Student: How does a binder grip a surface where small nonpolar side chains lie among charged ones? The target is UDP-2,3-diacylglucosamine hydrolase from an Oceanospirillaceae bacterium, and the design is a 78-residue minibinder.

Target: MRHLFISDLHLDPSRPHHIQALRDFCENKLQADYHLYILGDLFEVWLGDDMGLVAYADVIALLREQTDAGIKLFIQHGNRDFLLGKEFALATGATMLDEEAIIEINGQSVLVMHGDSLCIDDIDYQAFKAQVRAPSWQQEFVTLPPADRLKIAQQYRQQSTLMTANKEADIMDVNLPEVRQVMQQHQVHTLIHGHTHRPMVHQQDGLTRIVLGDWQGHFDYLLWPQNDTWHFLRQPI

Starting binder: DDFFDDDGDEDEALVILMQLAILLAQSTDPDERKELRKMIRPVFREFGDDDDSAEELMRRFRRALEFRGIDPEEIFRD

Modelled complex:
């Protein structure tokens, strides 16, 4: 059994070469019965399954090909694609993971997350997350006409860009005490996450935190073979 | 997820424009098509008086439409 982890692909119709990079990754790195984990922000914009299944039809087909071939696909919501729903899961064959999920690998419990909830110093983002993750907000949003959803998304993205331009990088990173607390609560010694776009392996006090990078020029992936340790790898796009 | 430079603003605009274009290309409802088209021009106007930036965004948008196989005339036709 092999476990592969990627994150933060930020796929978009305006970036067809990144979609091709995913296809190449699937063809070259995956085999039947492999477990593929996408730890959030697979898509740059997802405004409900009705809109997303149209906008990303080629990606949906690609992912379906993998699960039809026997790949086990697991996907977490990120801060860009938190509206991924049941129709997406059905169309791709993906299993949607909880925000904090435990994976058993070689007799070891491993915590996987997108990582945005660990960025508690980014108060503006946490307030936004609390608003848009409310079930009532999401239920209302996906009933809006597509044009209205795009207007709201554009407003949020413009606001996010302005807020990010004024923030220091440390505020947008994970809060280390929060990381330690979450890992302790789950009784794990290994955490894999994305979100921060700061790829690195952090090892301190018997804890390992592996941060997956985004897909820009290169992408990172984590390979965890059966009866062996993980390997953090980088490949050009 | 954070981009931080001025090229990021054009990238954000292009993301929205391509979502609009794809919905417009698939829509058969005249009222929906009209609403989607009304959203396109304001995206370019957000670059204000910087005609070079708006012109560059237009070039990138047309190229993305061609990569996707979407006829630009379908997008700009009223």
């Amino acid at each position: 059994m092999r476990h592969l982890f990627i994150s933060d692909l930020h796929l978009d119709p305006s970036r067809p070469h990144h979609i091709q990079a995913l296809r190449d990754f699937c063809e070259n790195k995956l085999q039947a019965d492999y477990h593929l984990y996408i730890l959030g922000d697979l898509f740059e914009v997802w405004l409900g399954d009705d809109m997303g299944l149209v906008a990303y039809a080629d990606v949906i087909a690609l992912l379906r090909e993998q699960t039809d071939a026997g790949i086990k696909l697991f996907i977490q919501h990120g801060n860009r694609d938190f509206l991924l729903g049941k129709e997406f899961a059905l169309a791709t064959g993906a299993t949607m993971l909880d925000e904090e999920a435990i994976i058993e690998i070689n007799g070891q419990s491993v915590l996987v997350m997108h990582g945005d909830s660990l960025c508690i110093d980014d108060i503006d983002y946490q307030a936004f997350k609390a608003q848009v993750r409310a079930p009532s907000w999401q239920q209302e949003f996906v009933t809006l006409p597509p044009a209205d959803r795009l207007k709201i998304a554009q407003q949020y993205r413009q606001q996010s860009t302005l807020m990010t331009a004024n923030k220091e990088a440390d505020i947008m990173d994970v809060n280390l005490p929060e990381v330690r607390q979450v890992m302790q609560q789950h009784q794990v010694h290994t955490l894999i996450h994305g979100h921060t776009h700061r790829p690195m392996v952090h090892q301190q006090d018997g804890l390992t935190r592996i941060v997956l990078g985004d897909w820009q020029g290169h992408f990172d992936y984590l390979l965890w073979p059966q009866n062996d340790t993980w390997h953090f790898l980088r490949q050009p796009i | 997820d954070d981009f931080f430079d001025d090229d990021g603003d054009e990238d954000e605009a292009l993301v929205i424009l391509m979502q609009l274009a794809i919905l417009l290309a698939q829509s058969t409802d005249p009222d929906e098509r009209k609403e989607l088209r009304k959203m396109i021009r304001p995206v370019f106007r957000e670059f204000g008086d910087d005609d070079d930036s708006a012109e560059e965004l237009m070039r990138r948008f047309r190229r993305a439409l061609e990569f996707r196989g979407i006829d630009p005339e379908e997008i700009f036709r009223d």

Tutor: It has to cover the greasy patches while leaving charges with partners or water. Here the binder's first helix lies across target P13, V45, V54 and L150, near the acidic D12 and E44 and the basic R157, with its other helices alongside. Every structure and outcome we discuss is a model's prediction, not a measurement.

Student: With the starting binder as the baseline, what does L14I+E32Q do?

Tutor: Predicted affinity falls sharply. Binder L14 rests against target S14 and E32 grazes target P146, but the mutant has no reliable placement, so neither mutation can be singled out.

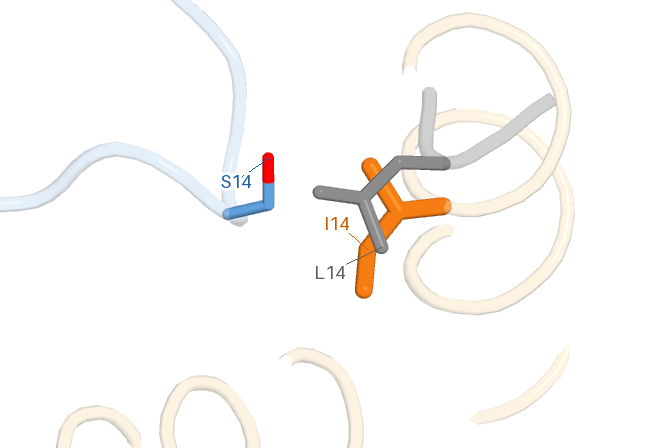
L14I beside target S14, with the old side chain gray, the new one orange and target residues blue. Dashes in these pictures mark polar contacts in a single prediction; the discussion ignores those that don't recur across predictions.

Student: What about A64L, in the third helix?

Tutor: It is expected to help. Alanine hardly reaches target S14, whereas leucine meets both S14 and P16, though binder L14 loses its hold on S14. The longer side chain probably fills a gap. This becomes the baseline.

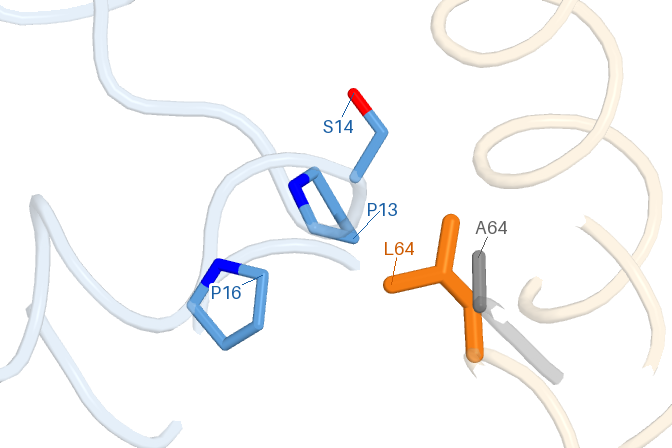
A64L with target P13, S14 and P16.

Student: And I16V+E46H?

Tutor: Predicted affinity falls. The shorter valine only brushes target Q154, and histidine gives up the glutamate's hydrogen bond to target Q158. Either loss could matter.

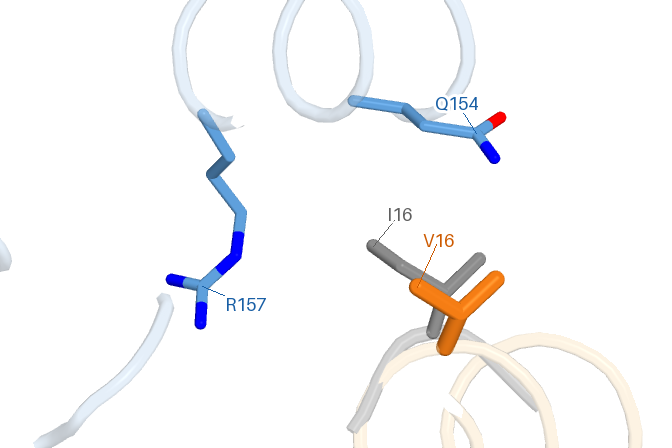
I16V with target Q154 and R157.

Student: How does V15A+I16L+L64F+F67Y fare?

Tutor: It is expected to hurt badly. The original side chains cover target D12, E44, Q154, S14 and P16. With all these contacts altered at once, the model cannot settle on a complex, and the cause stays unclear.

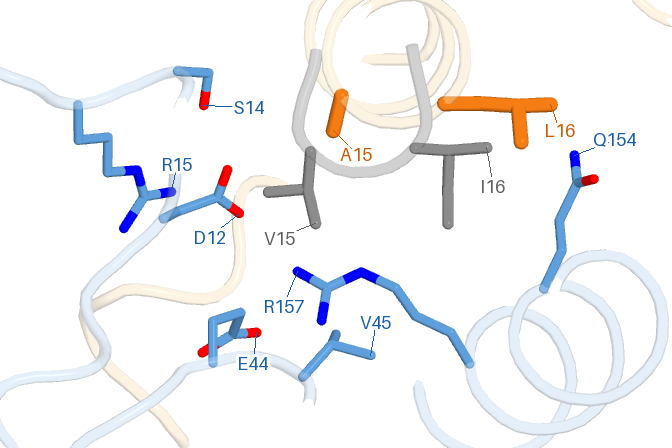
V15A and I16L near target D12, E44, V45 and Q154.

Student: What happens with I22Y+R68F?

Tutor: Predicted affinity drops steeply, and no dependable arrangement emerges. Binder I22 nestles among target P13, V54 and A55, while R68 hydrogen-bonds to the backbone of A55. Tyrosine may be too bulky there, and phenylalanine cannot make that bond.

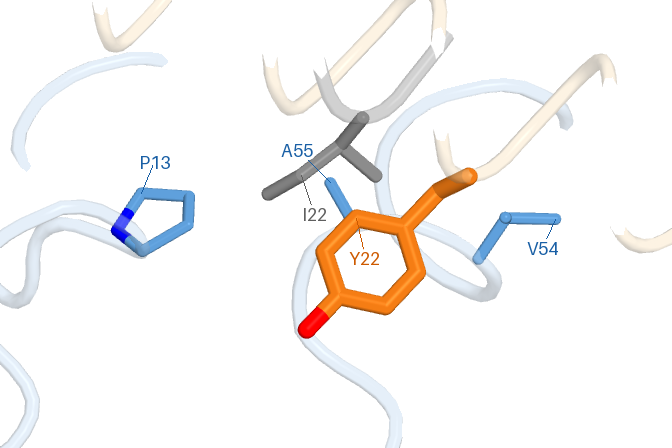
I22Y with target P13, V54 and A55.

Student: And L36K, in the second helix?

Tutor: Expect it to hurt a lot. Leucine lies against target A147; lysine finds no lasting partner, and binder L23 loses target M51 too. A positive charge probably suits this nonpolar patch poorly, especially with target K151 nearby.

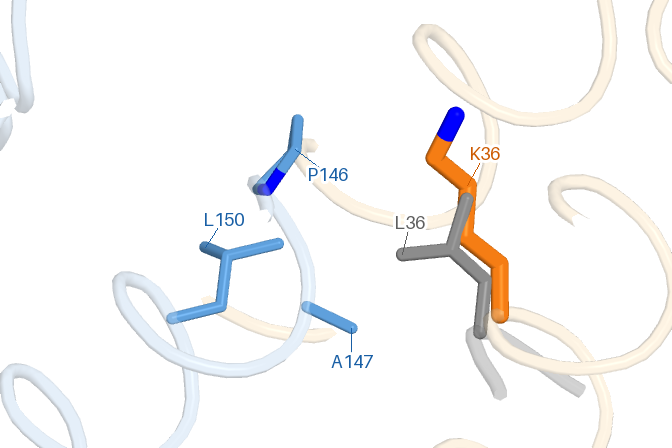
L36K with target P146, A147 and L150.

Student: What of L14I+E35A+F67Y+R68F?

Tutor: Predicted affinity falls a long way, and the binder sits differently. Binder I14 touches target S14, Y67 trades target P16 for P13 and hydrogen bonds to A57 and D58, and F68 leans on target A55. But E35's salt bridge to target K151 and R68's backbone bond are gone. New contacts need not mean a better interface.

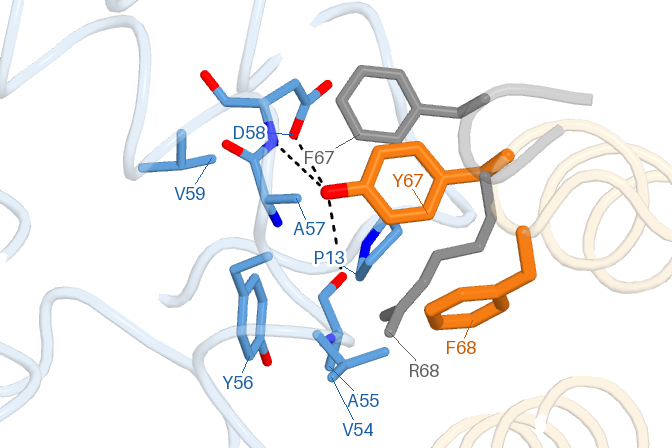
F67Y and R68F near target P13, A55, A57 and D58, with the old binder laid onto the new pose.

Student: How about E12F+I22V+E35F+L36G?

Tutor: That is expected to hurt severely, and the placement becomes uncertain. It removes the salt bridges to target R157 and K151, shrinks binder residue 22 and strips the side chain from 36, where glycine may also weaken the helix. These effects cannot be separated.

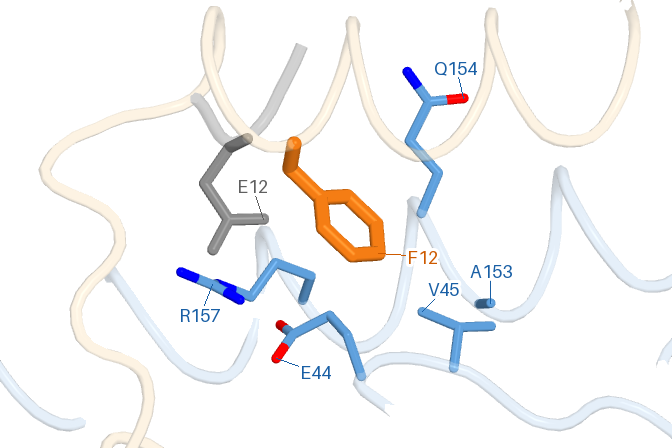
E12F near target E44, Q154 and R157.

Student: What does L36Y do?

Tutor: Predicted affinity holds steady. The ring keeps the contact with target A147, so it apparently supplies the nonpolar surface that lysine does not. Meanwhile binder Q19 loses its hydrogen bonds to target D12 and Y56, and M39 loses target L150. The baseline keeps leucine.

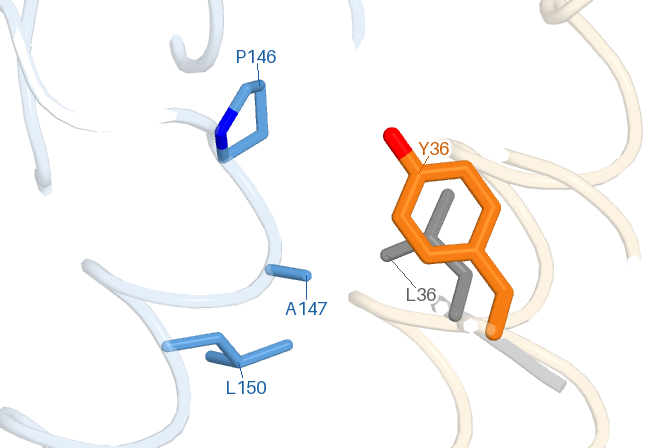
L36Y with target P146, A147 and L150.

Student: And Q19I+L36Y?

Tutor: Predicted affinity rises, and both are carried forward. Isoleucine gives up glutamine's hydrogen bonds but keeps target V45 and L150 and adds P13. Tyrosine touches target P146 as well as A147. Since L36Y alone makes little difference, Q19I probably drives the gain by matching its greasy surroundings, though the two may cooperate.

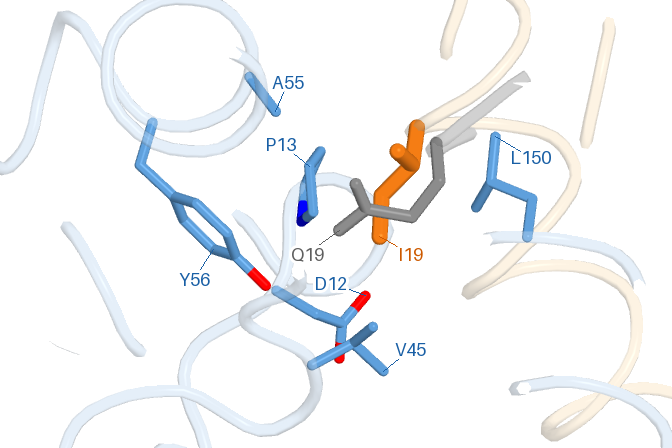
Q19I with target D12, P13, V45, Y56 and L150.

Student: What about D2Y, in the binder's opening loop?

Tutor: Little change is predicted. Aspartate has no stable partner, and tyrosine reaches target S160 without evident benefit, so the baseline stands.

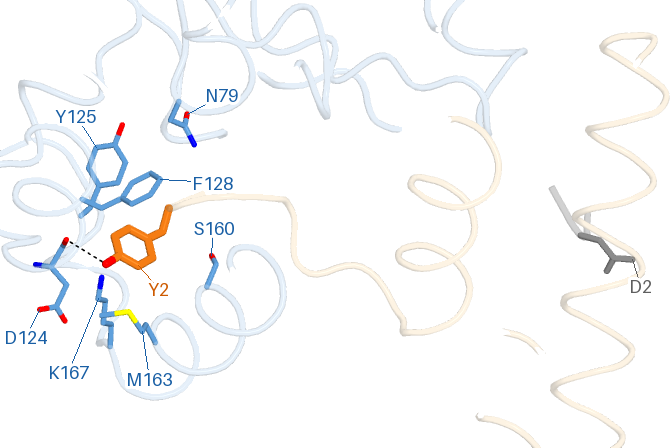
D2Y near target S160, with the old binder laid onto the new pose.

Student: And D2Y+V15M+P42E+R62L?

Tutor: This set is expected to help, and it becomes the baseline. Binder residue 15 extends from target D12 to E44 and V45 as well, while E12 lies against target R157 and no longer crowds the like-charged E44. Binder residues 2, 42 and 62 make no lasting target contact. Methionine's reach is a plausible cause, but replacing a helical proline could also matter, and neither is tested alone.

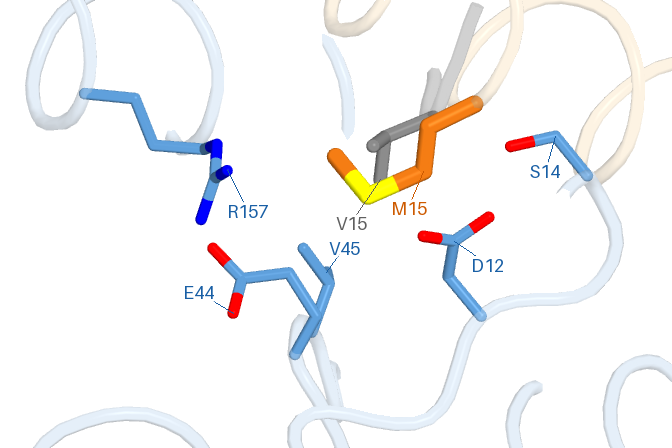
V15M with target D12, E44 and V45.

Student: What does I16D bring?

Tutor: Predicted affinity stays about level. Aspartate keeps the contact with target Q154, hydrogen-bonds to it and forms a salt bridge with target R157, while binder E12 lies less closely against that arginine. The cost of shedding water may cancel the gains. Isoleucine stays.

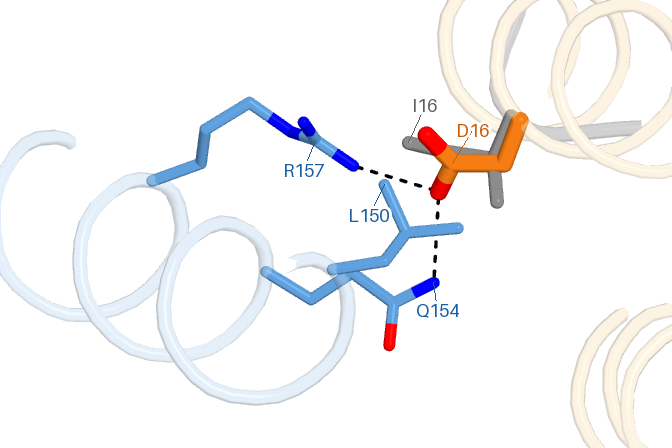
I16D with target L150, Q154 and R157.

Student: And I19E?

Tutor: It is expected to hurt. Glutamate retains target L150 but exchanges P13 for A55 and forms no salt bridge. An unpaired charge among nonpolar groups is the likely penalty, consistent with isoleucine appearing to outdo glutamine here.

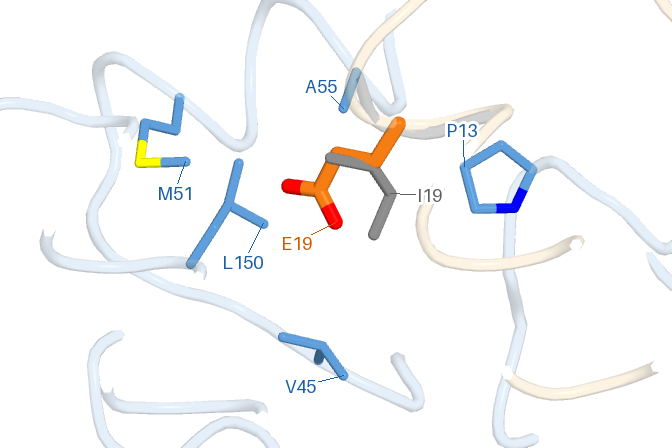
I19E with target P13, V45, A55 and L150.

Student: How does F67Y fare?

Tutor: The prediction hardly moves. Either ring rests on target P16, and the hydroxyl adds no bond, so phenylalanine remains. This hints that F67Y is not by itself behind the earlier steep falls, although the baseline has since changed.

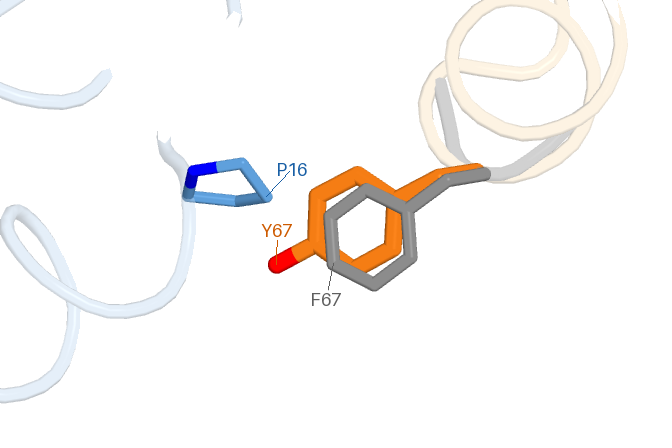
F67Y with target P16.

Student: What about M39Y?

Tutor: It is expected neither to help nor to hurt. Tyrosine keeps target A147 and K151, adds L150, and hydrogen-bonds to Q154 and the K151 backbone. Binder E42 also pairs with K151. The contacts do not explain why this brings no gain, and methionine stays.

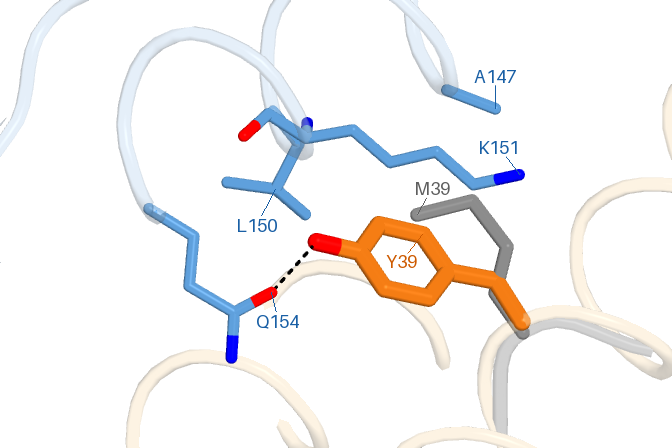
M39Y with target A147, L150, K151 and Q154.

Student: And E12D+I16D?

Tutor: Predicted affinity is essentially unchanged. The shorter acid at binder position 12 still pairs with target R157, and D16 again engages R157 and Q154. One acidic partner may be enough for that arginine. The baseline is kept.

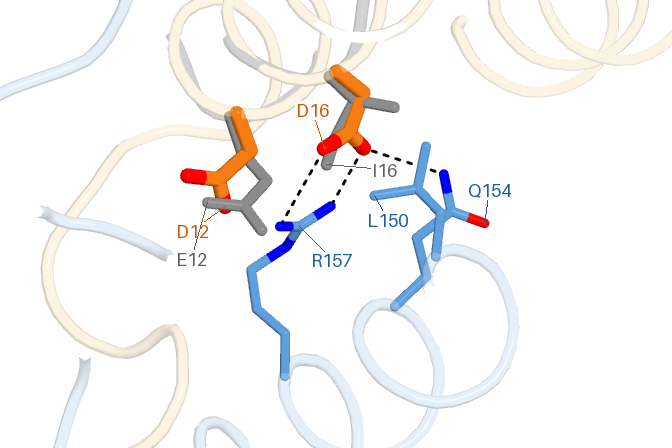
E12D and I16D with target L150, Q154 and R157.

Student: Which design is best overall?

Tutor: The one carrying D2Y+V15M+Q19I+L36Y+P42E+R62L+A64L. Its predicted affinity is far above the starting binder's, and its interface is modelled with confidence.

Final binder: DYFFDDDGDEDEALMILMILAILLAQSTDPDERKEYRKMIREVFREFGDDDDSAEELMRRFLRLLEFRGIDPEEIFRD

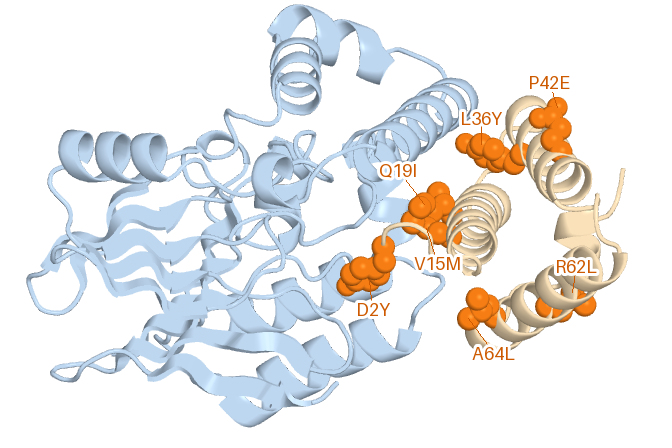
The final complex, with the target pale blue, the binder pale orange and side chains that differ from the start as orange spheres.

Student: So what does this target want from a binder?

Tutor: The predictions favor a nonpolar face on the first helix, with binder M18, I19, L20, I22 and L23 covering target P13, M51, V54, A55 and L150, and M15 reaching target V45. On one flank, they favor leucine at binder position 64 and an aromatic ring at 67 against target P16. On the other, leucine or tyrosine at 36 and methionine or tyrosine at 39 suit the target helix bearing P146 and A147.

Charges fit best around the edges: an acid at binder position 12 for target R157, E35 for target K151, and R68 for target D58, though their individual worth is untested. Binder position 16 accepts isoleucine or aspartate. The predictions argue against glutamate at 19 and lysine at 36 and, less certainly, against resizing I22 or replacing R68 with phenylalanine. Extra hydrogen bonds alone bring no dependable predicted gain.